The target is a PAS domain S-box-containing protein from an unclassified Paenibacillus.

Target sequence: MSILITDKDRRIEYISPYFTEVTGYSKEEILGKTPSLLKTDKTRRETYNQLNDMLEAGGRWHFVNRKKNGEEYTEAVLVSSIKNESGEVTHYVGIKEDISEYKRMKKELSDQLYFTSVR

Starting minibinder sequence: MALSPKSSPKARKAEALAMYAIELAVDGIDLSEEEVEAEVSGFSDSVLEALAAVFEKAIERFRDEDPDSPRGRAYRRGERIARRVLRR

Folding the sequences together gives this model.
């Protein structure tokens, strides 16, 4: 399970222990940066246009990212916000989904709704 | 383990420890409980709060998880570590 946590300004405060092995980026290289460091131009238009909606509403989003060595990879990320008692966002959380659970959830939704999605 | 989500810094740290231990277990990273605590001791209060919040959502999902599944075992390990910290 891979977790990335940012503050309200999208500055990375936490990455999962396995993050460096998967991406090639050290904690020193990535803490304080924004998640846009990982993005490629292949996610640029649709994800950027909906970024604020994604952060506010949460949900499942697909990214085409690039490792430090230049290798591209696609991932599905569950995005959620953490709010204080006043309802203000304090953190954003991105969780890489379990592929088995994702397939089950998508099947249940497709029986009721149609989605255009990138995998 | 997380009975009063608003108050105790010790309880919030225990929840953050549990969440971190769950991530390690899911990823097959075998650290001792002392090593887990040492790593978490370097986390900022902001990170501890966020991890504790993630843990609280995860535990709701855990109630429906097969306890013998890999994820179920990871949750039990995280809970065990957190309970040990709270008893200190």
């Amino acid at each position: 399970m891979s977790i990335l946590i940012t503050d309200k300004d999208r500055r990375i405060e936490y990455i999962s222990p396995y993050f460096t092995e998967v991406t090639g980026y050290s904690k020193e290289e990535i803490l304080g940066k924004t998640p846009s460091l990982l993005k490629t131009d292949k996610t640029r238009r649709e994800t950027y246009n909906q970024l604020n909606d994604m952060l506010e509403a949460g949900g499942r989003w697909h990214f085409v990212n690039r490792k430090k060595n230049g290798e591209e990879y696609t991932e599905a990320v569950l995005v959620s916000s953490i709010k204080n008692e006043s309802g203000e966002v304090t953190h954003y959380v991105g969780i890489k989904e379990d592929i088995s659970e994702y397939k089950r959830m998508k099947k249940e939704l497709s029986d009721q709704l149609y989605f255009t999605s990138v995998r | 383990m997380a009975l009063s989500p608003k108050s105790s810094p010790k309880a919030r740290k225990a929840e953050a420890l549990a969440m971190y231990a769950i991530e390690l277990a899911v990823d097959g990273i075998d650290l001792s409980e002392e090593e887990v605590e040492a790593e978490v001791s370097g986390f900022s209060d902001s990170v501890l709060e966020a991890l504790a919040a993630v843990f609280e959502k995860a535990i709701e999902r855990f109630r429906d998880e097969d306890p013998d599944s890999p994820r179920g075992r990871a949750y039990r390990r995280g809970e065990r570590i957190a309970r040990r910290v709270l008893r200190r």

Every structure and binding effect described here is predicted by computation; none is measured.

## Variant 1: A50S, R61N

Problem: In the binder's third helix, Ala50 rests against target Ile5 and His91, while Arg61 has no lasting target contact. How would binding shift with A50S and R61N?

Solution: It would probably weaken greatly, so the starting design remains the running best. No reliable bound arrangement emerges. A polar serine may sit poorly against the target's nonpolar Ile5, but either mutation could be responsible.

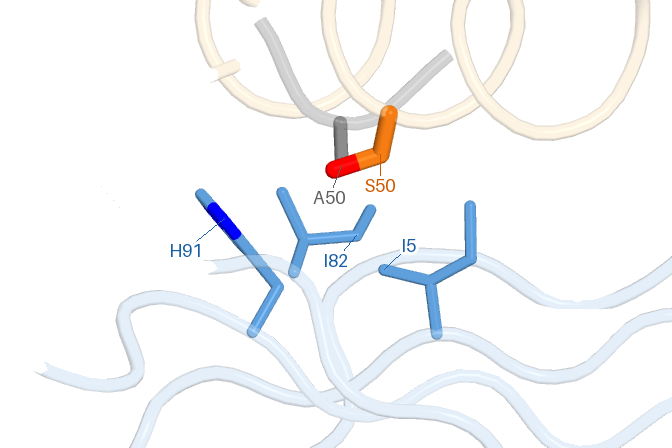
A50S, with the old side chain gray, the new one orange, and target Ile5, Ile82 and His91 blue. Only one of the repeated predictions is pictured each time, with dashes for its possible hydrogen bonds; some don't hold up in repeat predictions, and the text doesn't count them.

## Variant 2: V26A, I29P

Problem: Binder Val26 leans on target Met1, and binder Ile29, in a loop, grazes target Pro17 and Tyr18. What's the verdict on V26A with I29P?

Solution: Unfavorable: predicted binding is much weaker, and both are dropped. The binder's placement becomes uncertain. Alanine offers less nonpolar surface and proline restricts the loop's backbone, so both could contribute.

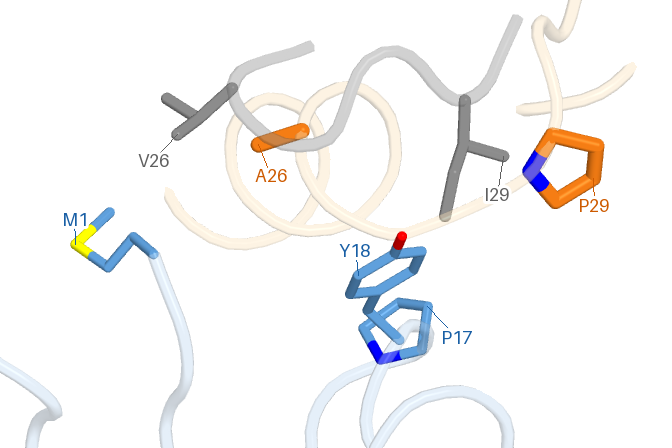
I29P and V26A, overlaid on the earlier pose near target Met1, Pro17 and Tyr18.

## Variant 3: I22L, E23K

Problem: In the binder's first helix, Ile22 brushes target Met1, while Glu23 lies against target Ile3 and hydrogen-bonds to Tyr14 and Ser16. How is binding affected by I22L and E23K?

Solution: Very negatively, the prediction says, and neither is kept. No convincing complex forms. Glutamate can accept hydrogen bonds from hydroxyl groups, whereas lysine's charged tip cannot, a plausible cause of the loss.

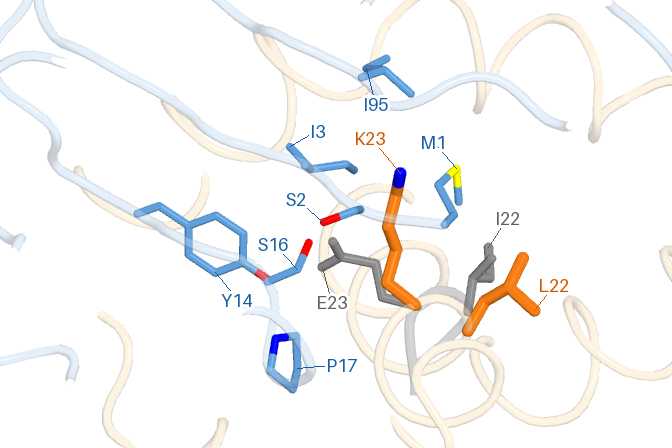
E23K and I22L, overlaid on the earlier pose near target Met1, Ile3, Tyr14 and Ser16.

## Variant 4: P5I, V54I

Problem: Binder Pro5, in a loop, makes no consistent target contact; binder Val54, in the third helix, touches target Val93. Should the P5I, V54I variant be considered a downgrade from the running best?

Solution: No, it is a predicted upgrade and becomes the running best. The pose shifts, binder Ile5 meets target Ile82, and binder Ile54 reaches target Ile3 and Ile5 as well as Val93. Fuller coverage of these nonpolar strand residues probably helps, through either mutation or both.

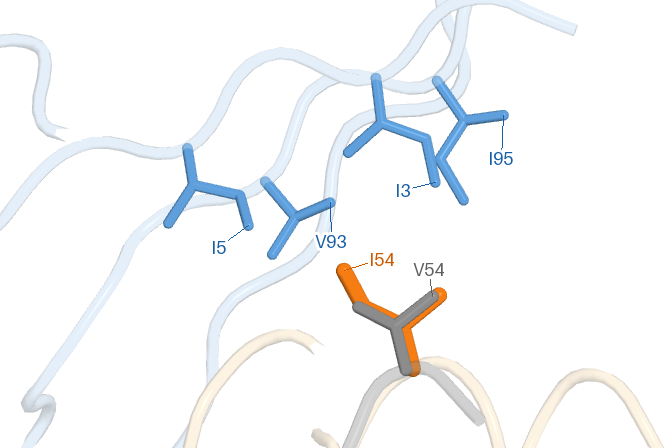
V54I with target Ile3, Ile5, Val93 and Ile95.

## Variant 5: Y20I, S46A

Problem: Binder Tyr20, in the first helix, lies against target Tyr14 and Pro17. Binder Ser46, in the third, hydrogen-bonds to target Glu13 and His91. Are Y20I and S46A tolerated without loss of affinity?

Solution: No, predicted affinity falls sharply, and both are discarded. The binder has no dependable placement. Losing the aromatic ring, the hydrogen-bonding serine hydroxyl, or both could explain this.

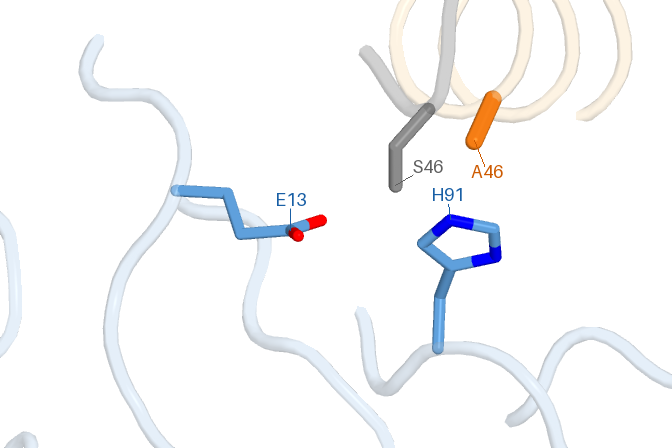
S46A, overlaid on the earlier pose near target Glu13 and His91.

## Variant 6: S4R, I22L

Problem: Ser4, on the binder's strand, skims target Lys83, and binder Ile22 skims target Met1. Could you say whether S4R with I22L is favorable for binding?

Solution: The pair is predicted to be neutral, so the running best stands. Neither new side chain keeps a target contact, suggesting that little was at stake. This also points to E23K as the likelier culprit in variant 3.

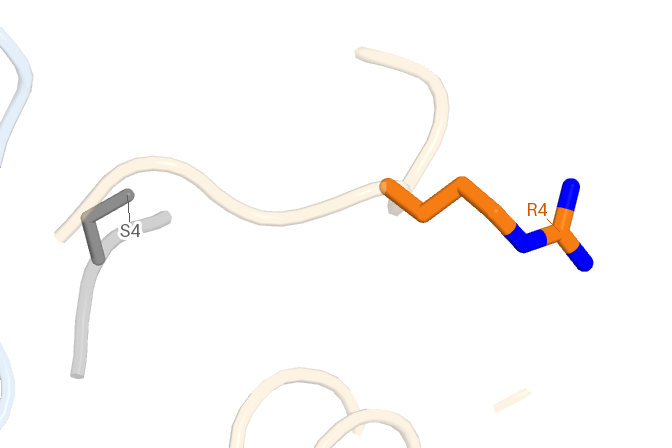
S4R, with the old binder overlaid on the new pose and no target residue near enough to draw.

## Variant 7: I5Y, E23R

Problem: Binder Ile5 contacts target Ile82. Binder Glu23 touches target Ile3 and hydrogen-bonds to Tyr14 and Ser16. How would binding shift if the binder took on I5Y and E23R?

Solution: It would likely weaken severely, and neither carries forward. The bound arrangement is unresolved. Arginine, like lysine, cannot replace glutamate as a hydrogen-bond acceptor, though the bulky tyrosine may also interfere.

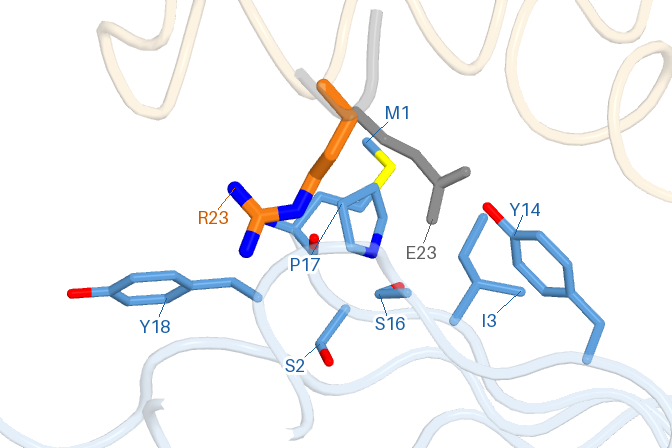
E23R, overlaid on the earlier pose near target Ile3, Tyr14 and Ser16.

## Variant 8: I29D, A50S

Problem: Binder Ile29 lightly touches target Pro17, and binder Ala50 nestles against target Ile5 and His91. What's the binding verdict on I29D with A50S?

Solution: Unfavorable: far weaker binding is expected, and both are dropped. No trustworthy pose emerges. Both mutations put polar groups beside nonpolar surface, which may be costly. A50S has now appeared in two large losses, though never alone.

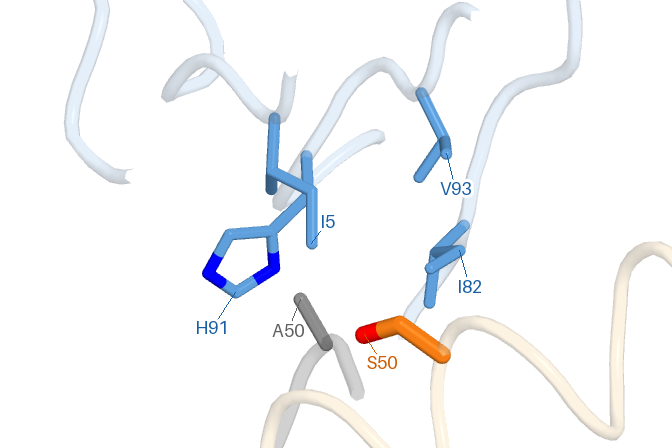
A50S with target Ile5, Ile82, His91 and Val93.

## Variant 9: E23M, E49Q

Problem: Binder Glu23 hydrogen-bonds to target Tyr14 and Ser16 beside Ile3. Binder Glu49, in the third helix, just reaches target His91. How is binding affected by E23M and E49Q?

Solution: Negatively, by a wide predicted margin, so the running best holds. The complex is too uncertain to assign contacts. Methionine is uncharged, which suggests that the trouble at position 23 goes beyond adding positive charge, although E49Q may contribute.

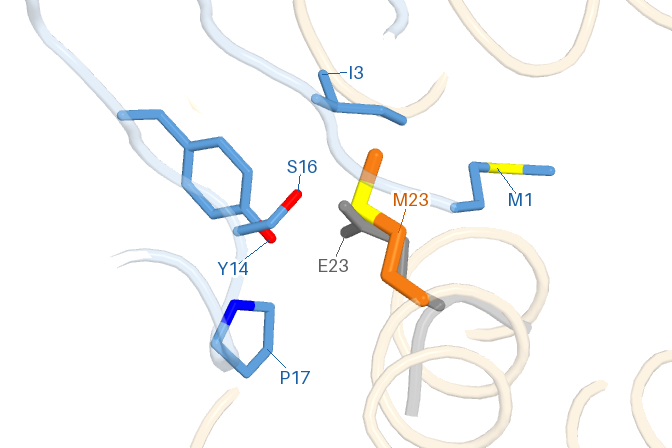
E23M, overlaid on the earlier pose near target Ile3, Tyr14 and Ser16.

## Variant 10: Y20S, L24E

Problem: In the binder's first helix, Tyr20 covers target Tyr14 and Pro17, and Leu24 also meets that proline. Is the Y20S, L24E variant a downgrade from the running best?

Solution: Yes, a large predicted downgrade, and it is set aside. The binder finds no clear seat. A small polar residue and a charged one probably make poor cover for the target's two rings.

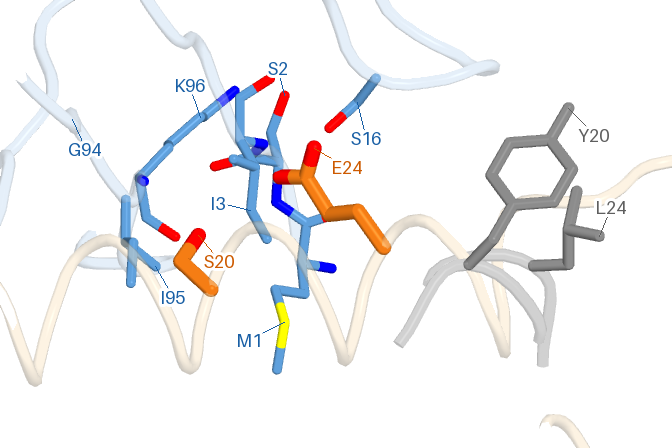
Y20S and L24E, overlaid on the earlier pose, with target Met1, Ile3, Ser16 and Ile95.

## Variant 11: M1Q, A2V, S4Y, A58I

Problem: Binder Met1 hydrogen-bonds through its backbone to target Ser80. On the binder's strand, Ala2 contacts target Lys83 and Ser4 grazes it; Ala58, in its third helix, has no stable contact. Are M1Q, A2V, S4Y and A58I tolerated without loss of affinity?

Solution: Yes, and predicted affinity even improves, making this the running best. Binder Gln1 keeps the backbone bond, Val2 and Tyr4 press against target Lys83, and binder Ile58 reaches target Met1. The larger side chains probably bury more surface, including lysine's hydrocarbon stem, but no single mutation can take the credit.

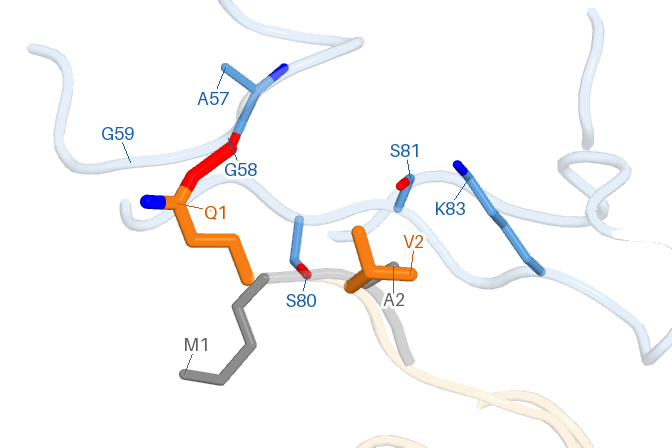
M1Q and A2V with target Ala57, Ser80, Ser81 and Lys83.

## Variant 12: L3F, D27N

Problem: Leu3, on the binder's strand, touches target Ile82 and pairs its backbone with Ser81 and Lys83. Binder Asp27, in the first helix, meets target Tyr18. Is L3F with D27N a favorable change?

Solution: It is computed to be neither favorable nor harmful, and is not adopted. Binder Phe3 retains target Ile82 and the Lys83 bond, but not the Ser81 bond. Binder Asn27 still meets target Tyr18, and binder Glu23 adds packing against target Ser16. These small exchanges may balance out.

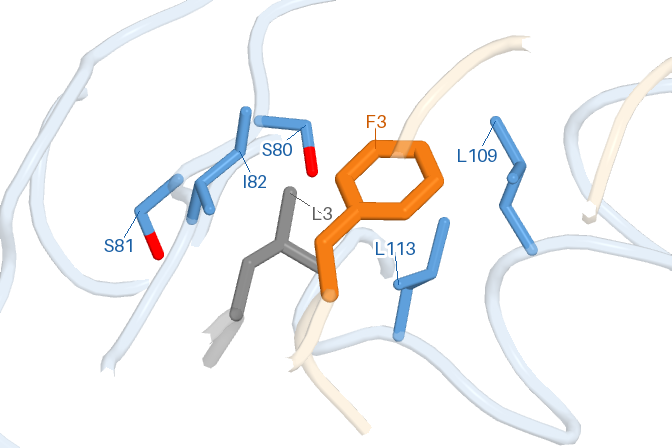
L3F with target Ser80, Ser81 and Ile82.

## Variant 13: Q1M, D27G, V47I, E49G

Problem: Binder Gln1 bonds through its backbone to target Ser80, and binder Asp27 meets target Tyr18. In the binder's third helix, Val47 contacts target Glu13 and Tyr14, while Glu49 brushes target His91. How would binding shift with Q1M, D27G, V47I and E49G?

Solution: It would likely weaken, so none is kept. Binder Met1 adds contacts with target Ala57, Leu78 and Ser80, binder Ile47 keeps valine's partners, and binder Glu65 gains a salt bridge to target Arg104. However, the glycines make little or no contact, binder Ser46 loses hydrogen bonds to target Glu13 and His91, and binder Ala53 leaves target Ile82. Glycine may loosen both helices enough to outweigh the gains.

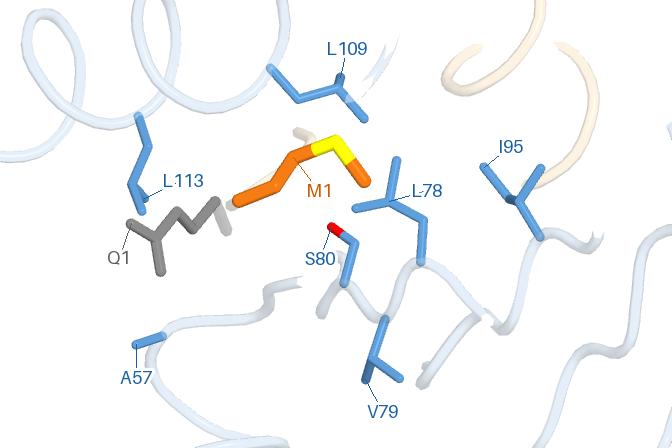
Q1M with target Ala57, Leu78 and Ser80.

## Variant 14: L24N, D27N

Problem: In the binder's first helix, Leu24 rests on target Pro17 and Asp27 on target Tyr18. What's the verdict on L24N with D27N?

Solution: Favorable: predicted binding is stronger, and this becomes the running best. Both asparagines keep those partners, and Asn27 also touches target Met1 and hydrogen-bonds to its backbone. Binder Glu39 gains a salt bridge to target Lys27, while binder Met19, Glu23 and Ile54 lose packing against target Ile3, Tyr14 and Ile5, respectively. The new polar contacts may help, but D27N brought no gain alongside L3F, so it cannot be credited alone.

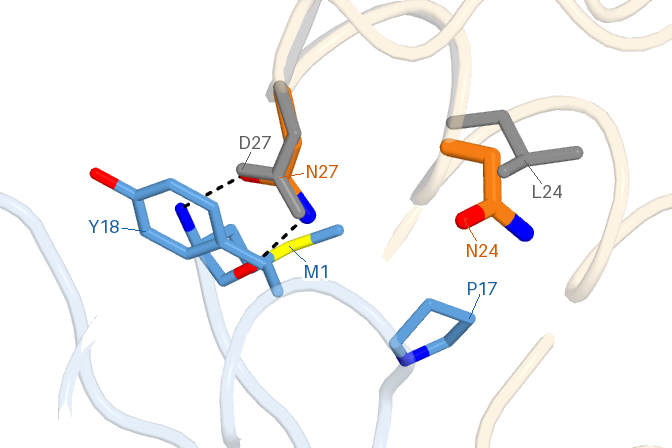
D27N and L24N with target Met1, Pro17 and Tyr18.

## Variant 15: L3F, F43M

Problem: Binder Leu3 contacts target Ser80 and Ile82 and pairs its backbone with Ser81 and Lys83. Binder Phe43, in a loop, meets target Tyr14. How is binding affected by L3F and F43M?

Solution: Hardly at all, as modelled, so the running best stays. Both new residues preserve the old contacts, and Phe3 adds target Val93. These positions seem to accept another sizeable nonpolar side chain.

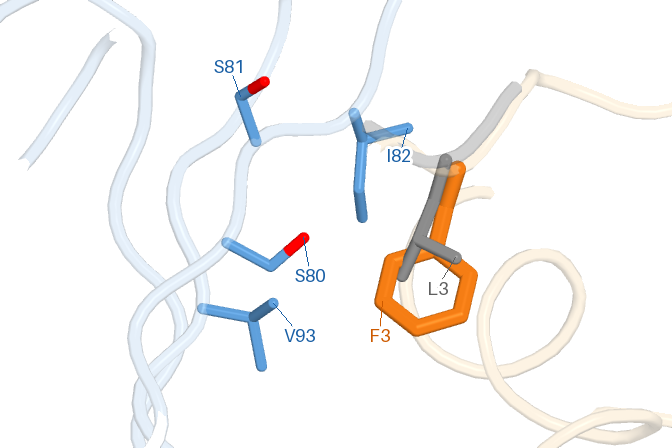
L3F with target Ser80, Ser81, Ile82 and Val93.

## Variant 16: N24L, R61K

Problem: Binder Asn24 sits on target Pro17, and binder Arg61 faintly touches target Met1, Ile95 and Glu97. Should the N24L, R61K variant count as a downgrade?

Solution: Yes, a predicted downgrade, and it is dropped. Binder Leu24 still meets target Pro17, binder Lys61 reaches target Arg119, and some packing is gained elsewhere. However, binder Glu39 loses its salt bridge to target Lys27, and binder Gln1 loses a backbone bond to target Ala57. Together with variant 14, this suggests a preference for Asn24, without isolating it.

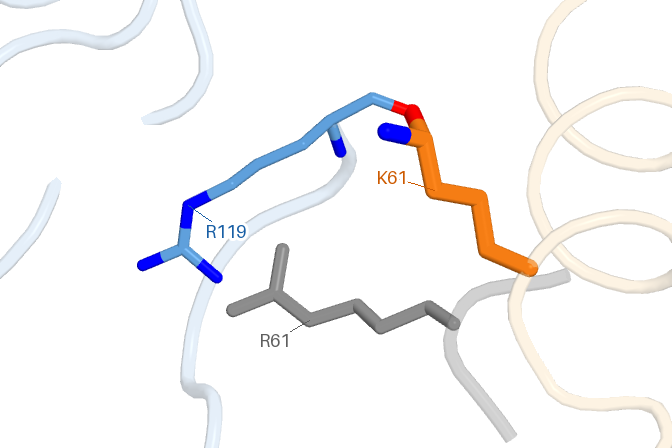
R61K near target Arg119, with the old binder overlaid on the new pose.

## Variant 17: L3F, E23T

Problem: Binder Leu3 runs along target Ser80 to Lys83, while binder Glu23 touches target Ile3 and hydrogen-bonds to Tyr14 and Ser16. Are L3F and E23T tolerated without loss of affinity?

Solution: No, predicted affinity drops, and neither is kept. Binder Phe3 preserves leucine's contacts, but Thr23 trades glutamate's partners for target Met1. Binder Ile58 and Phe62 gain contacts with target Ile95 and Met1, respectively. Since L3F appeared in two neutral variants, the likelier cause is threonine, probably too short to reach the two hydroxyls.

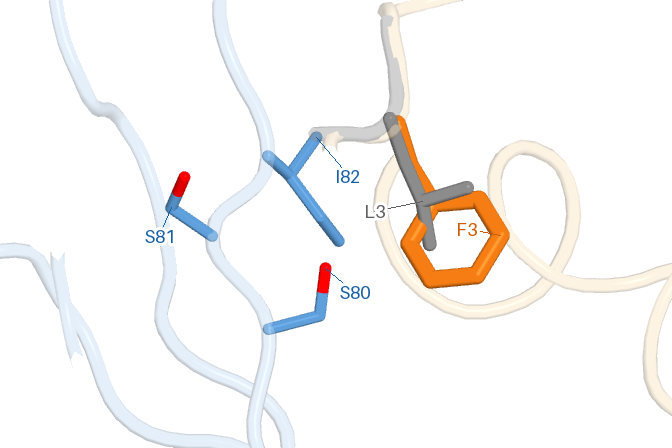
L3F with target Ser80, Ser81 and Ile82.

## Variant 18: V2T, Y20W, E23R, K57L

Problem: Binder Val2 meets target Lys83, binder Tyr20 covers target Tyr14 and Pro17, and binder Glu23 engages target Ile3, Tyr14 and Ser16. Lys57, in the binder's third helix, grazes target Leu78. Could you say whether V2T, Y20W, E23R and K57L together favor binding?

Solution: No, they are predicted to be strongly unfavorable, and the running best stands. Binder Thr2 keeps target Lys83, and binder Leu57 brushes target Ile95. Binder Arg23 retains target Ile3 but neither hydrogen bond, binder Trp20 and Asn24 lose target Pro17, and binder Ile29 loses target Tyr18. Disruption around the first helix probably explains the drop, consistent with the other replacements of Glu23.

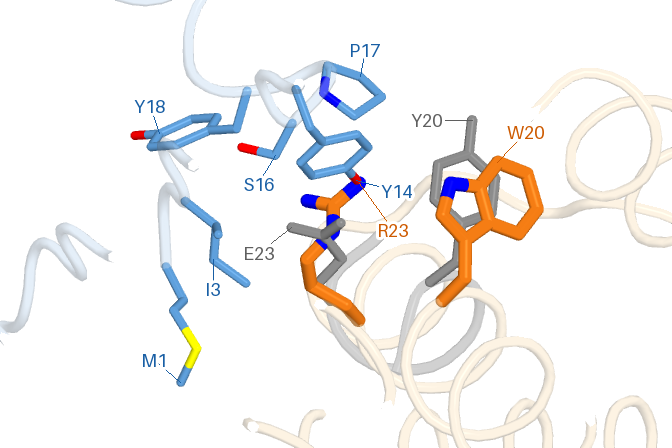
E23R and Y20W with target Ile3, Tyr14, Ser16, Pro17 and Tyr18.

## The overall best design

Variant 14 is the overall best. It carries M1Q, A2V, S4Y, P5I, L24N, D27N, V54I and A58I, and is predicted to bind far better than the starting design, with a confidently modelled interface.

Final sequence: QVLYIKSSPKARKAEALAMYAIENAVNGIDLSEEEVEAEVSGFSDSVLEALAAIFEKIIERFRDEDPDSPRGRAYRRGERIARRVLRR

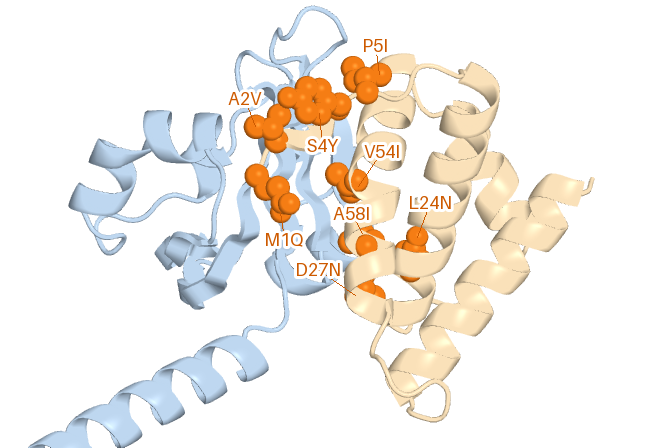
The whole final complex, with the target pale blue, the binder pale orange and side chains that differ from the start as orange spheres.

## What this target wants

The predictions favor a binder strand that pairs its backbone with target Ser81 and Lys83, with sizeable nonpolar or aromatic side chains at binder positions 2 to 5 covering target Ile82 and Lys83.

In the binder's first helix, they favor Glu23 as a hydrogen-bond acceptor for target Tyr14 and Ser16, with binder Tyr20, Asn24 and Asn27, and the loop's Ile29, around target Pro17 and Tyr18. Binder position 43 appears to accept phenylalanine or methionine against target Tyr14. In the third helix, they favor Ser46 bonding to target Glu13 and His91, followed by a nonpolar binder face of Val47, Ala50, Leu51, Ile54 and Ile58.

They argue against replacing binder Glu23 or Tyr20, removing the Ser46 hydroxyl, making position 50 polar, putting proline or aspartate at 29, and placing glycine in interface helices. Because every variant combines mutations, each of these preferences remains an inference.